The target was the bacterial large ribosomal subunit protein uL24.

Target sequence: MPARIKKGDNVTVLSGKDKGRGGKVLRVYPKDKLLLIEGINLKKRHRRPRKAGEKGSIVQMPAPMPISKVMIQCPNCQKAARVKIKIMDNGEKKRSCKKCEVEF

Starting binder sequence: GPKRELPYTRAEFEALSDAEQRRALAEMVARADDYTDSSLVTLYMLGVDFLMKMVGELSPEEVAEKQEAYTRLFARLP

Folding the sequences together gives this model.
């Protein structure tokens, strides 16, 4: 995968139960095409009491989600935006926001 | 030694009965040191999915045990 989304980026979720929400990327798994986003894609289930005197509980686990379901939030204009990959004279790759054109 | 892939694809694992999935997950988690990083990510996701569907069937003690085991596995992910 190209290095479009990196640890530390903010992203916006495009589909699923967290659509429209966003968060900071904590980890990227490029070979698996997955990423882990702070506070996003938390699997949650209620456990009902099964016996008298037993309390119900909530079971919650974070889960990585597909990179294809998110878009980078530009740190300059703070909007979800596609990025251009620009190759500099020294061979370095830079990302630029397609909406505001600022490099980041 | 060389790292291994999981003994199941996702499709193969999902075709197992709940009881078979329970046993397979316990065995795979016990051997987590043997697996590639990608297999560990997959194993974690299979474990979480299993726990979420089984939370109403398992005792509170087993839910806590599995939640703790999968949390430890999560901490090992790259």
């Amino acid at each position: 995968m190209p290095a479009r989304i990196k640890k530390g980026d903010n992203v916006t979720v495009l589909s699923g139960k967290d659509k429209g929400r966003g968060g900071k990327v904590l980890r990227v798994y490029p070979k698996d095409k997955l990423l882990l986003i702070e506070g996003i894609n938390l699997k949650k289930r209620h456990r009902r009491p099964r016996k008298a005197g037993e309390k119900g509980s909530i079971v919650q686990m974070p889960a990585p989600m597909p990179i294809s379901k998110v878009m980078i939030q530009c740190p300059n204009c703070q909007k979800a935006a596609r990025v251009k990959i620009k190759i500099m004279d020294n061979g370095e790759k830079k990302r630029s926001c397609k909406k505001c054109e600022v490099e980041f | 030694g060389p790292k291994r892939e999981l003994p199941y694809t996702r499709a193969e694992f999902e075709a197992l009965s709940d009881a078979e999935q329970r046993r397979a997950l316990a065995e795979m988690v016990a051997r987590a040191d043997d697996y590639t990083d990608s297999s560990l990510v997959t194993l974690y996701m299979l474990g979480v999915d299993f726990l979420m569907k089984m939370v109403g069937e398992l005792s509170p003690e087993e839910v806590a045990e599995k939640q703790e085991a999968y949390t430890r596995l999560f901490a090992r992910l790259p």

All structures and binding effects were predicted by computation, and none was measured.

The first candidate carried V63M, in helix 4 of the binder, and its predicted binding was weaker than that of the starting design, which remained the reference. Valine had rested against target V59, whereas methionine only grazed target I58 and V59. Binder M45 and V55 gained contacts, but binder L58 and P60 lost theirs with target R47, suggesting that the longer side chain unsettled its surroundings.

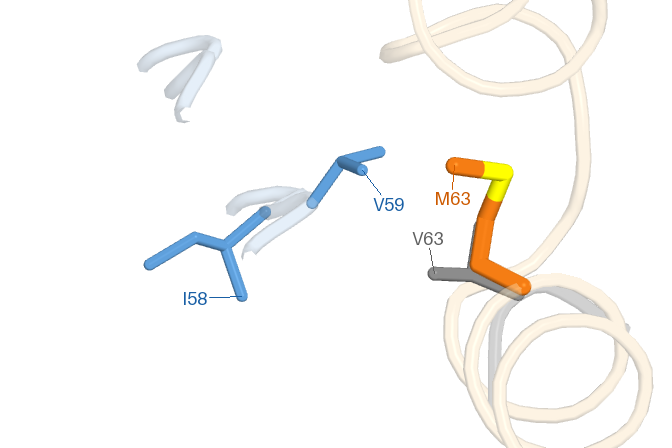
V63M beside target I58 and V59, with the old binder overlaid on the new pose (old side chain gray, new side chain orange, target residues blue). Dashes in these pictures mark polar contacts in a single prediction; a bond that most other predictions lack is treated as absent in the text.

P60I, near the start of helix 4, left predicted binding about the same. Isoleucine lay against target R47 as proline had, so one nonpolar contact replaced another, while gains and losses elsewhere appeared to balance. The substitution was not kept.

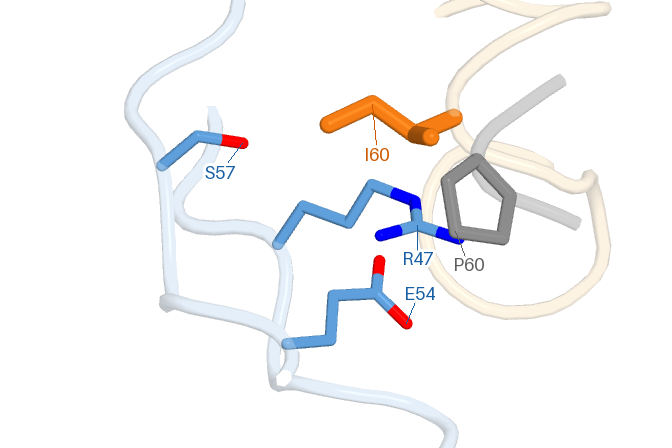
P60I with target R47, E54 and S57.

Combining L51F in helix 3 with P60V gave a candidate about as likely to bind, by the model, and the reference was unchanged. Phenylalanine preserved the leucine's contact with target V59, while valine met target E54 instead of R47. Together, these nonpolar exchanges offered no evident advantage.

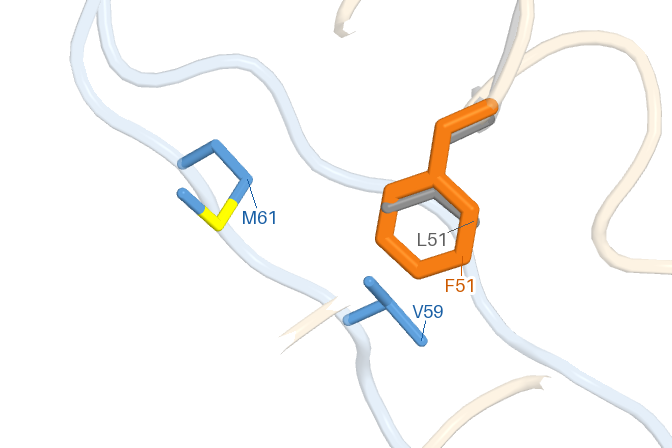
L51F with target V59 and M61.

With Y44L in helix 3, predicted binding was far weaker. The tyrosine had covered target M61, P62 and P64 and formed a hydrogen bond to the backbone of P62. The leucine variant could not be placed reliably on the target and was discarded. Leucine has neither the ring nor the hydroxyl, and either loss could have mattered.

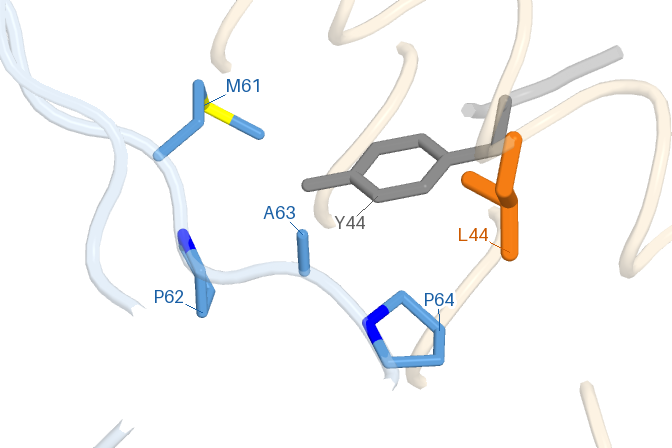
Y44L with target M61, P62, A63 and P64.

The candidate pairing P60D with L77V, in the binder's terminal loop, was expected to be a stronger binder and became the reference. Aspartate turned a packing contact with target R47 into a salt bridge. Valine gave up the contact with target Y29 and the backbone hydrogen bond to target R27 that leucine had made. The new charge pair was the more plausible source of the gain, although neither substitution was tested alone.

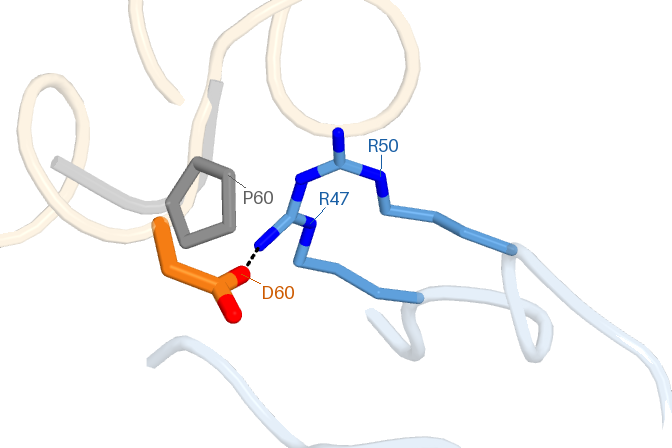
P60D with target R47 and R50, the old binder overlaid on the new pose.

Introducing K53E in helix 3 together with D60N made the design less likely to bind, by the model, and neither was retained. Asparagine still formed a hydrogen bond to target R47, but its neutral amide could not sustain the salt bridge. Binder K53 had only brushed target R45, and glutamate made no lasting contact. The result was consistent with a benefit from negative charge at position 60, though K53E may have contributed.

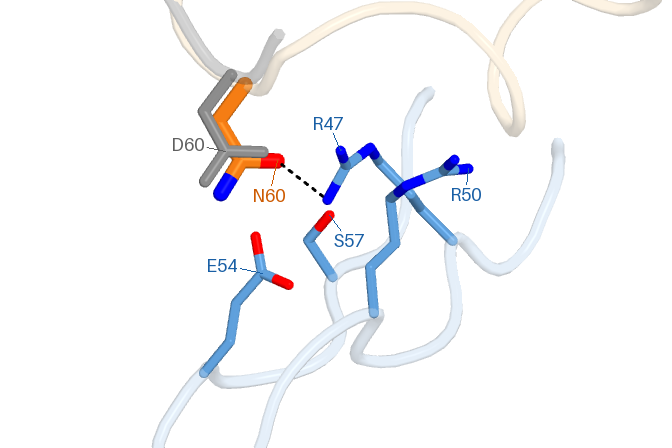
D60N with target R47, R50, E54 and S57.

D37E, in helix 3, strengthened predicted binding and was carried into the reference. Glutamate maintained the aspartate's salt bridge with target R27 and also lay against target Y29, while binder Q67 gained contact with target V59. The extra methylene group probably let a single side chain pair with the arginine and reach the aromatic ring.

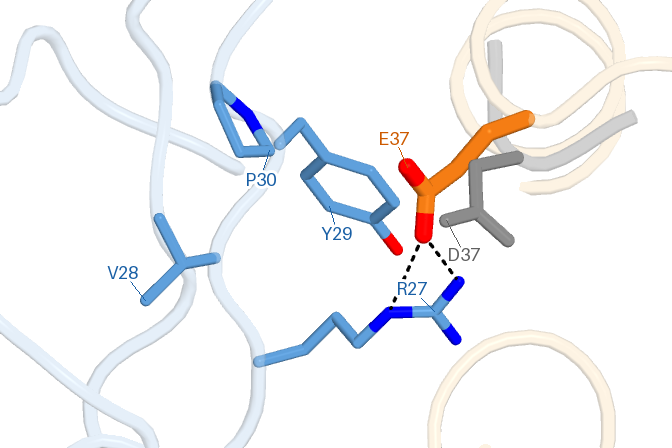
D37E with target R27, V28, Y29 and P30.

A candidate bearing V55W in helix 3 and A75S in helix 4 was expected to be a much weaker binder and was set aside. Tryptophan kept the valine's contacts with target R45 and R47, including the backbone hydrogen bond, but touched target H46 in place of V59. Binder position 75 merely shifted a marginal contact from target K7 to R27. A poor fit of the bulky indole was a likely explanation, but the two effects were not separated.

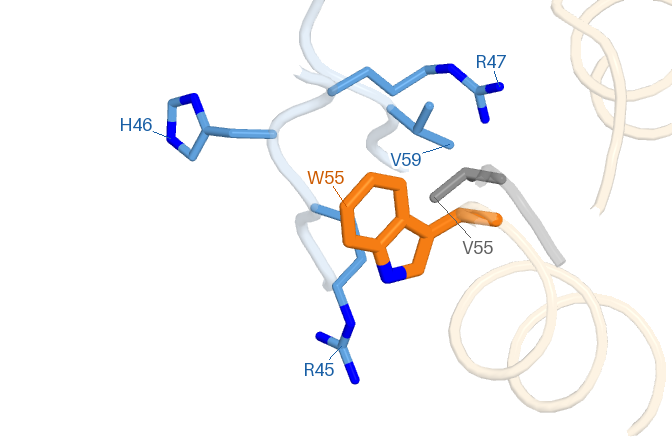
V55W with target R45, H46, R47 and V59.

M52N in helix 3, combined with L58E in the following loop, greatly weakened predicted binding. Methionine had spanned target K43, K44 and R45 on one strand and V59, Q60 and M61 on another, while the backbone of binder L58 had hydrogen-bonded to target R47 and R50. No dependable complex emerged, and the pair was dropped. A short, polar asparagine probably could not cover the same surface, although L58E may also have been costly.

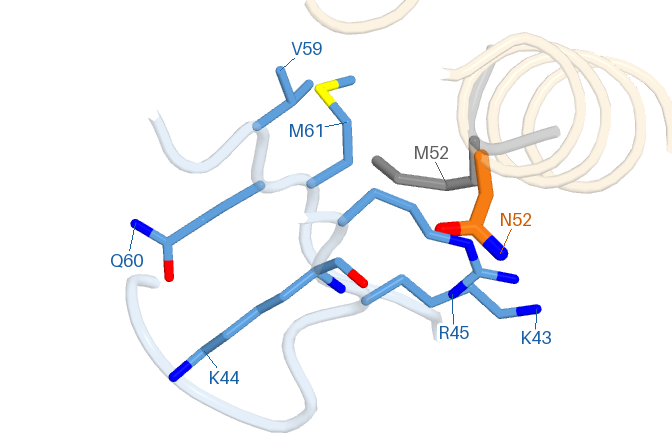
M52N overlaid on the earlier pose, with target K43 to R45 and V59 to M61.

E37L made the design less likely to bind, by the model. Leucine held neither the salt bridge with target R27 nor the contact with target Y29, and a separate salt bridge, from binder D49 to target K43, also disappeared. Since both acidic residues at position 37 had engaged the arginine, charge seemed to be what held this side chain at the interface. Glutamate was retained.

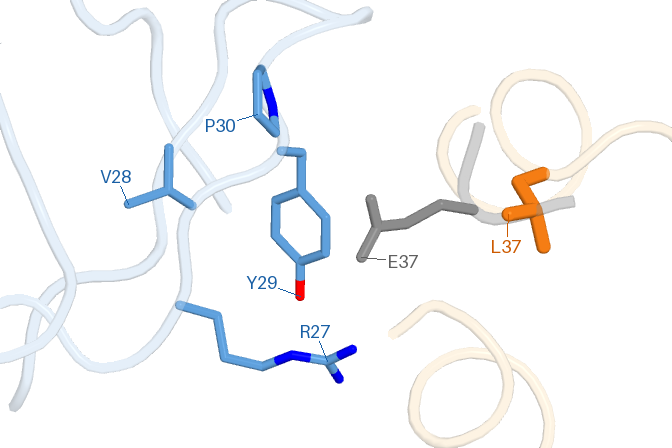
E37L with target R27, V28, Y29 and P30.

For G56D, at the end of helix 3, predicted binding was essentially unchanged. Glycine had scarcely reached target R50. Aspartate lay against target R48, formed a salt bridge with it and hydrogen-bonded to its backbone, while its own backbone bonded to target R50. These added contacts did not explain the neutral outcome, and the reference kept glycine.

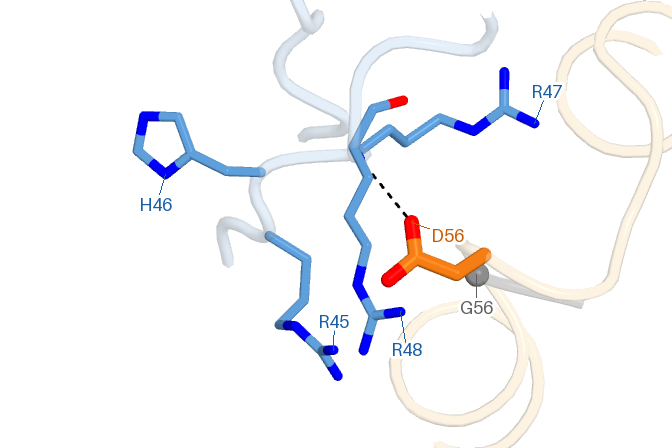
G56D with target R45, H46, R47 and R48.

The M52G candidate was far less likely to bind, by the model, and was rejected. Glycine removed the side chain that had bridged target K43 to R45 and V59 to M61, and no convincing bound arrangement remained. As with asparagine, the loss of a long nonpolar group was the probable cause, perhaps compounded by glycine's tendency to destabilize helices.

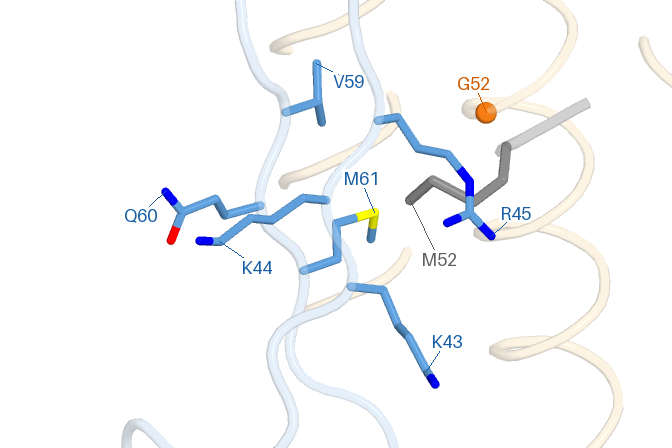
M52G with target K43 to R45 and V59 to M61.

V41Y, in helix 3, produced much weaker predicted binding and was not adopted. Tyrosine kept the valine's contacts with target Y29 and P64 and added target L34. Its neighbors in the binder, however, lost ground: E37 left target Y29, S38 lost its hydrogen bond to target D32, and Y44 left target P64. The larger ring appeared to wedge this part of the helix away from the target.

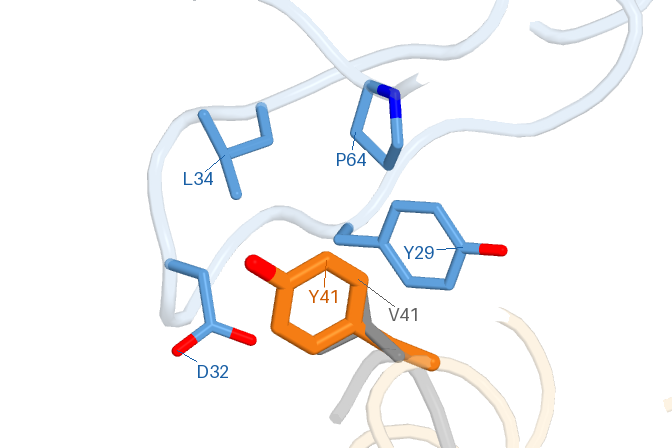
V41Y with target Y29, D32, L34 and P64.

With Q67Y in helix 4, the design was expected to be a far weaker binder. Glutamine had sat against target V59 and M61 and hydrogen-bonded to the backbone of target Q60. The variant's position on the target was uncertain, and glutamine was kept. A slender amide suits an exposed strand backbone, and a rigid aromatic ring probably could not reproduce that geometry.

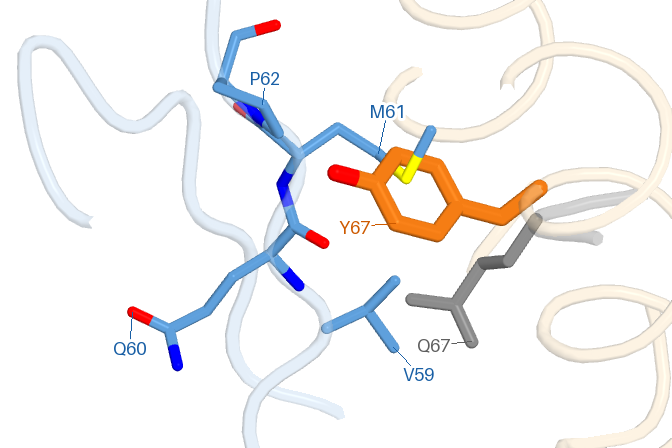
Q67Y overlaid on the earlier pose, with target V59, Q60, M61 and P62.

Y44F sharply weakened predicted binding. Phenylalanine still contacted target M61 and P64, and touched P62 instead of L36, but could not form the hydrogen bond to the backbone of target P62. Because the two residues differ only by a hydroxyl, which leucine had also lacked, that bond appeared to be an important anchor. Tyrosine stayed in the reference.

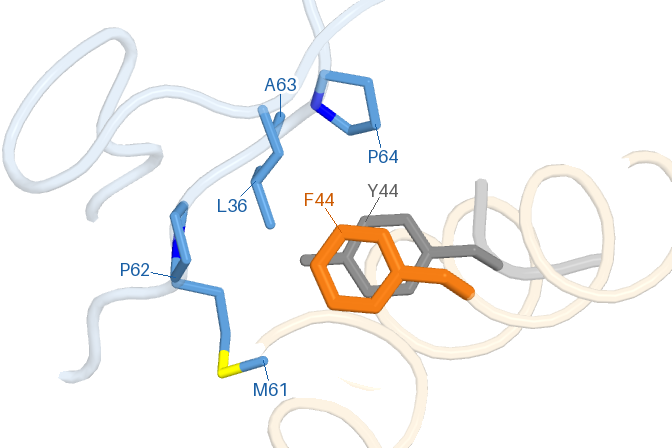
Y44F with target L36, M61, P62, A63 and P64.

Together, V41F and the helix 4 substitution F74D made the design much less likely to bind, by the model, and both were discarded. Binder V41 had contacted target Y29 and P64, while binder F74 had rested on target L26, R27 and L36, with a backbone hydrogen bond to R27. The candidate yielded no reliable complex. Crowding at position 41 or a charge beside the target's leucines could have been responsible.

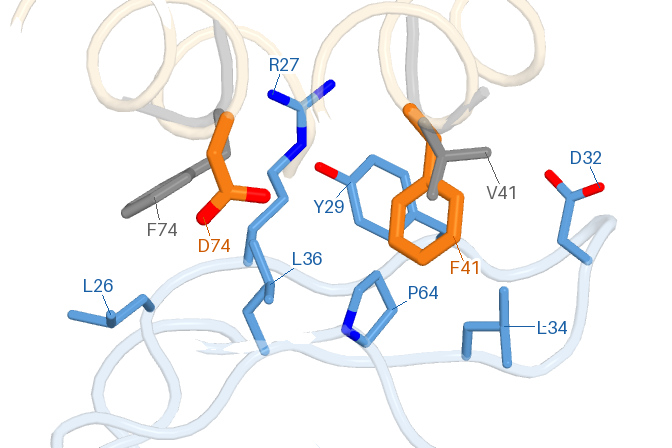
F74D and V41F overlaid on the earlier pose, with target L26, R27, Y29, L36 and P64 among the residues drawn.

When D49N in helix 3 was paired with S59A in the adjoining loop, predicted binding was far weaker, and the reference stood. Asparagine lost the salt bridge to target K43, and binder Y44 and M45 also lost packing contacts. Serine had only skimmed target R47 and R50, and alanine still skimmed R47. The lost charge pair was thus the likelier cause, though an effect on the loop could not be excluded.

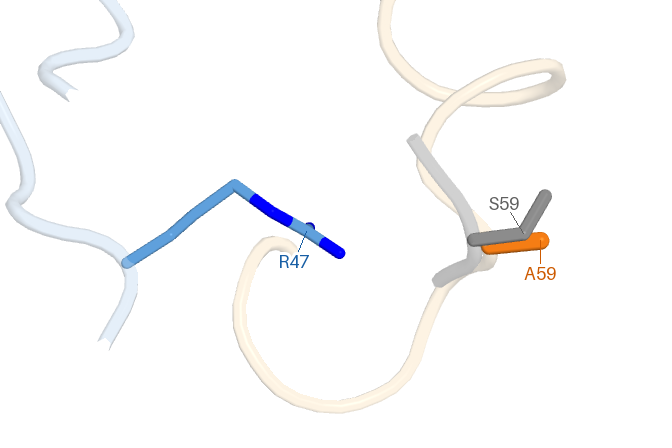
S59A with target R47, the old binder overlaid on the new pose.

The combination of V41F and L58E was expected to be a much weaker binder and was not kept. Both positions retained their target partners, Y29 and P64 for the phenylalanine and R47 and R50 for the backbone of the glutamate. Yet binder E37, S38 and Y44 lost the same contacts as with V41Y. This recurrence suggested crowding by an aromatic ring at position 41, without ruling out a cost from L58E.

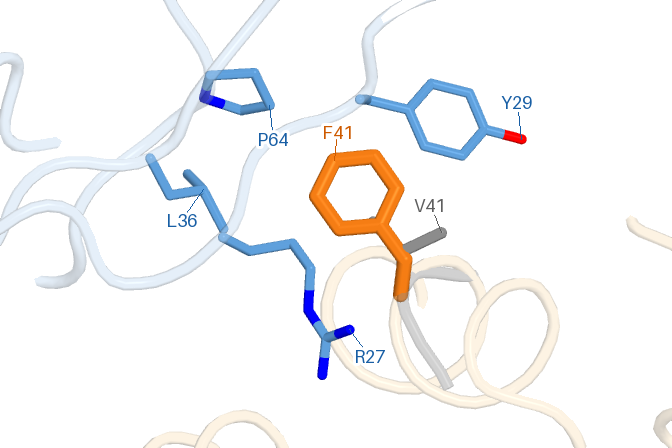
V41F with target R27, Y29, L36 and P64, the old binder overlaid on the new pose.

F74A made the design more likely to bind, by the model, and entered the reference. Alanine gave up the ring's packing against target L26, R27 and L36 but kept the backbone hydrogen bond to R27. The ring was apparently dispensable, although the contacts did not reveal why removing it helped.

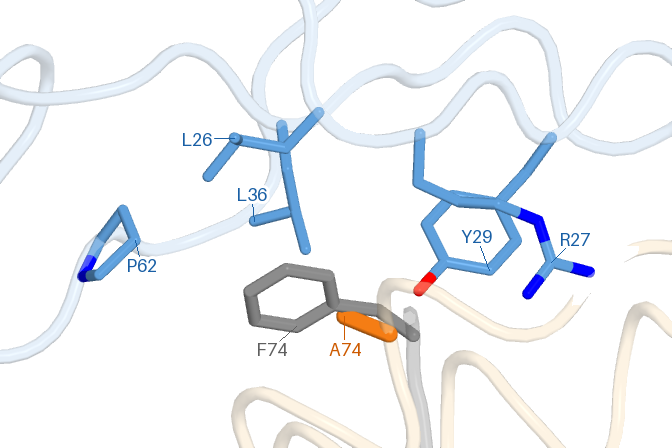
F74A with target L26, R27, Y29, L36 and P62.

The best design overall carried D37E, P60D, F74A and L77V. Its predicted binding was far stronger than that of the starting design, and its interface was modelled with confidence.

Final binder sequence: GPKRELPYTRAEFEALSDAEQRRALAEMVARADDYTESSLVTLYMLGVDFLMKMVGELSDEEVAEKQEAYTRLAARVP

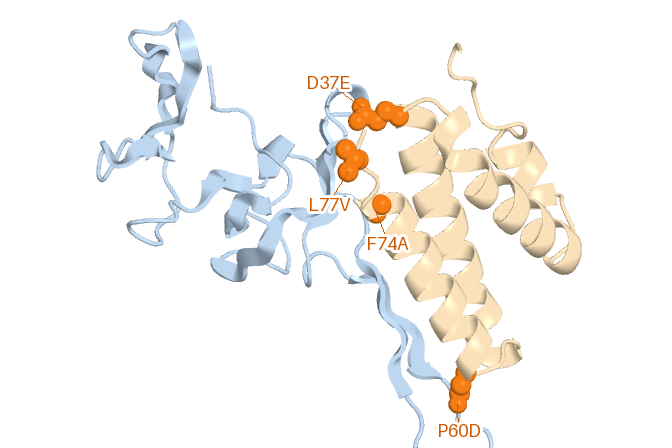
The whole final complex, with the target in pale blue, the binder in pale orange and side chains that differ from the start as orange spheres.

Overall, the predictions favored a binder whose helix 3 laid closely fitting side chains across the target's strands. Binder M52 supplied a long nonpolar bridge between two strands, Y44 combined a ring with a hydrogen bond to the target backbone, and compact valines suited positions 41 and, less certainly, 55. From helix 4, V63 rested on target V59, and the amide of binder Q67 bonded to the target backbone. Around this core, acidic binder residues met basic target residues: E37 with R27, D49 with K43 and D60 with R47, although support for the latter two came from paired substitutions. At binder position 74, alanine was preferred to phenylalanine.

The predictions disfavored shortening binder M52, removing the Y44 hydroxyl, neutralizing those acidic residues, lengthening V63 to methionine, or placing aromatic rings at positions 41, 67 and probably 55. Additional contacts, even a salt bridge from position 56, did not by themselves ensure stronger predicted binding.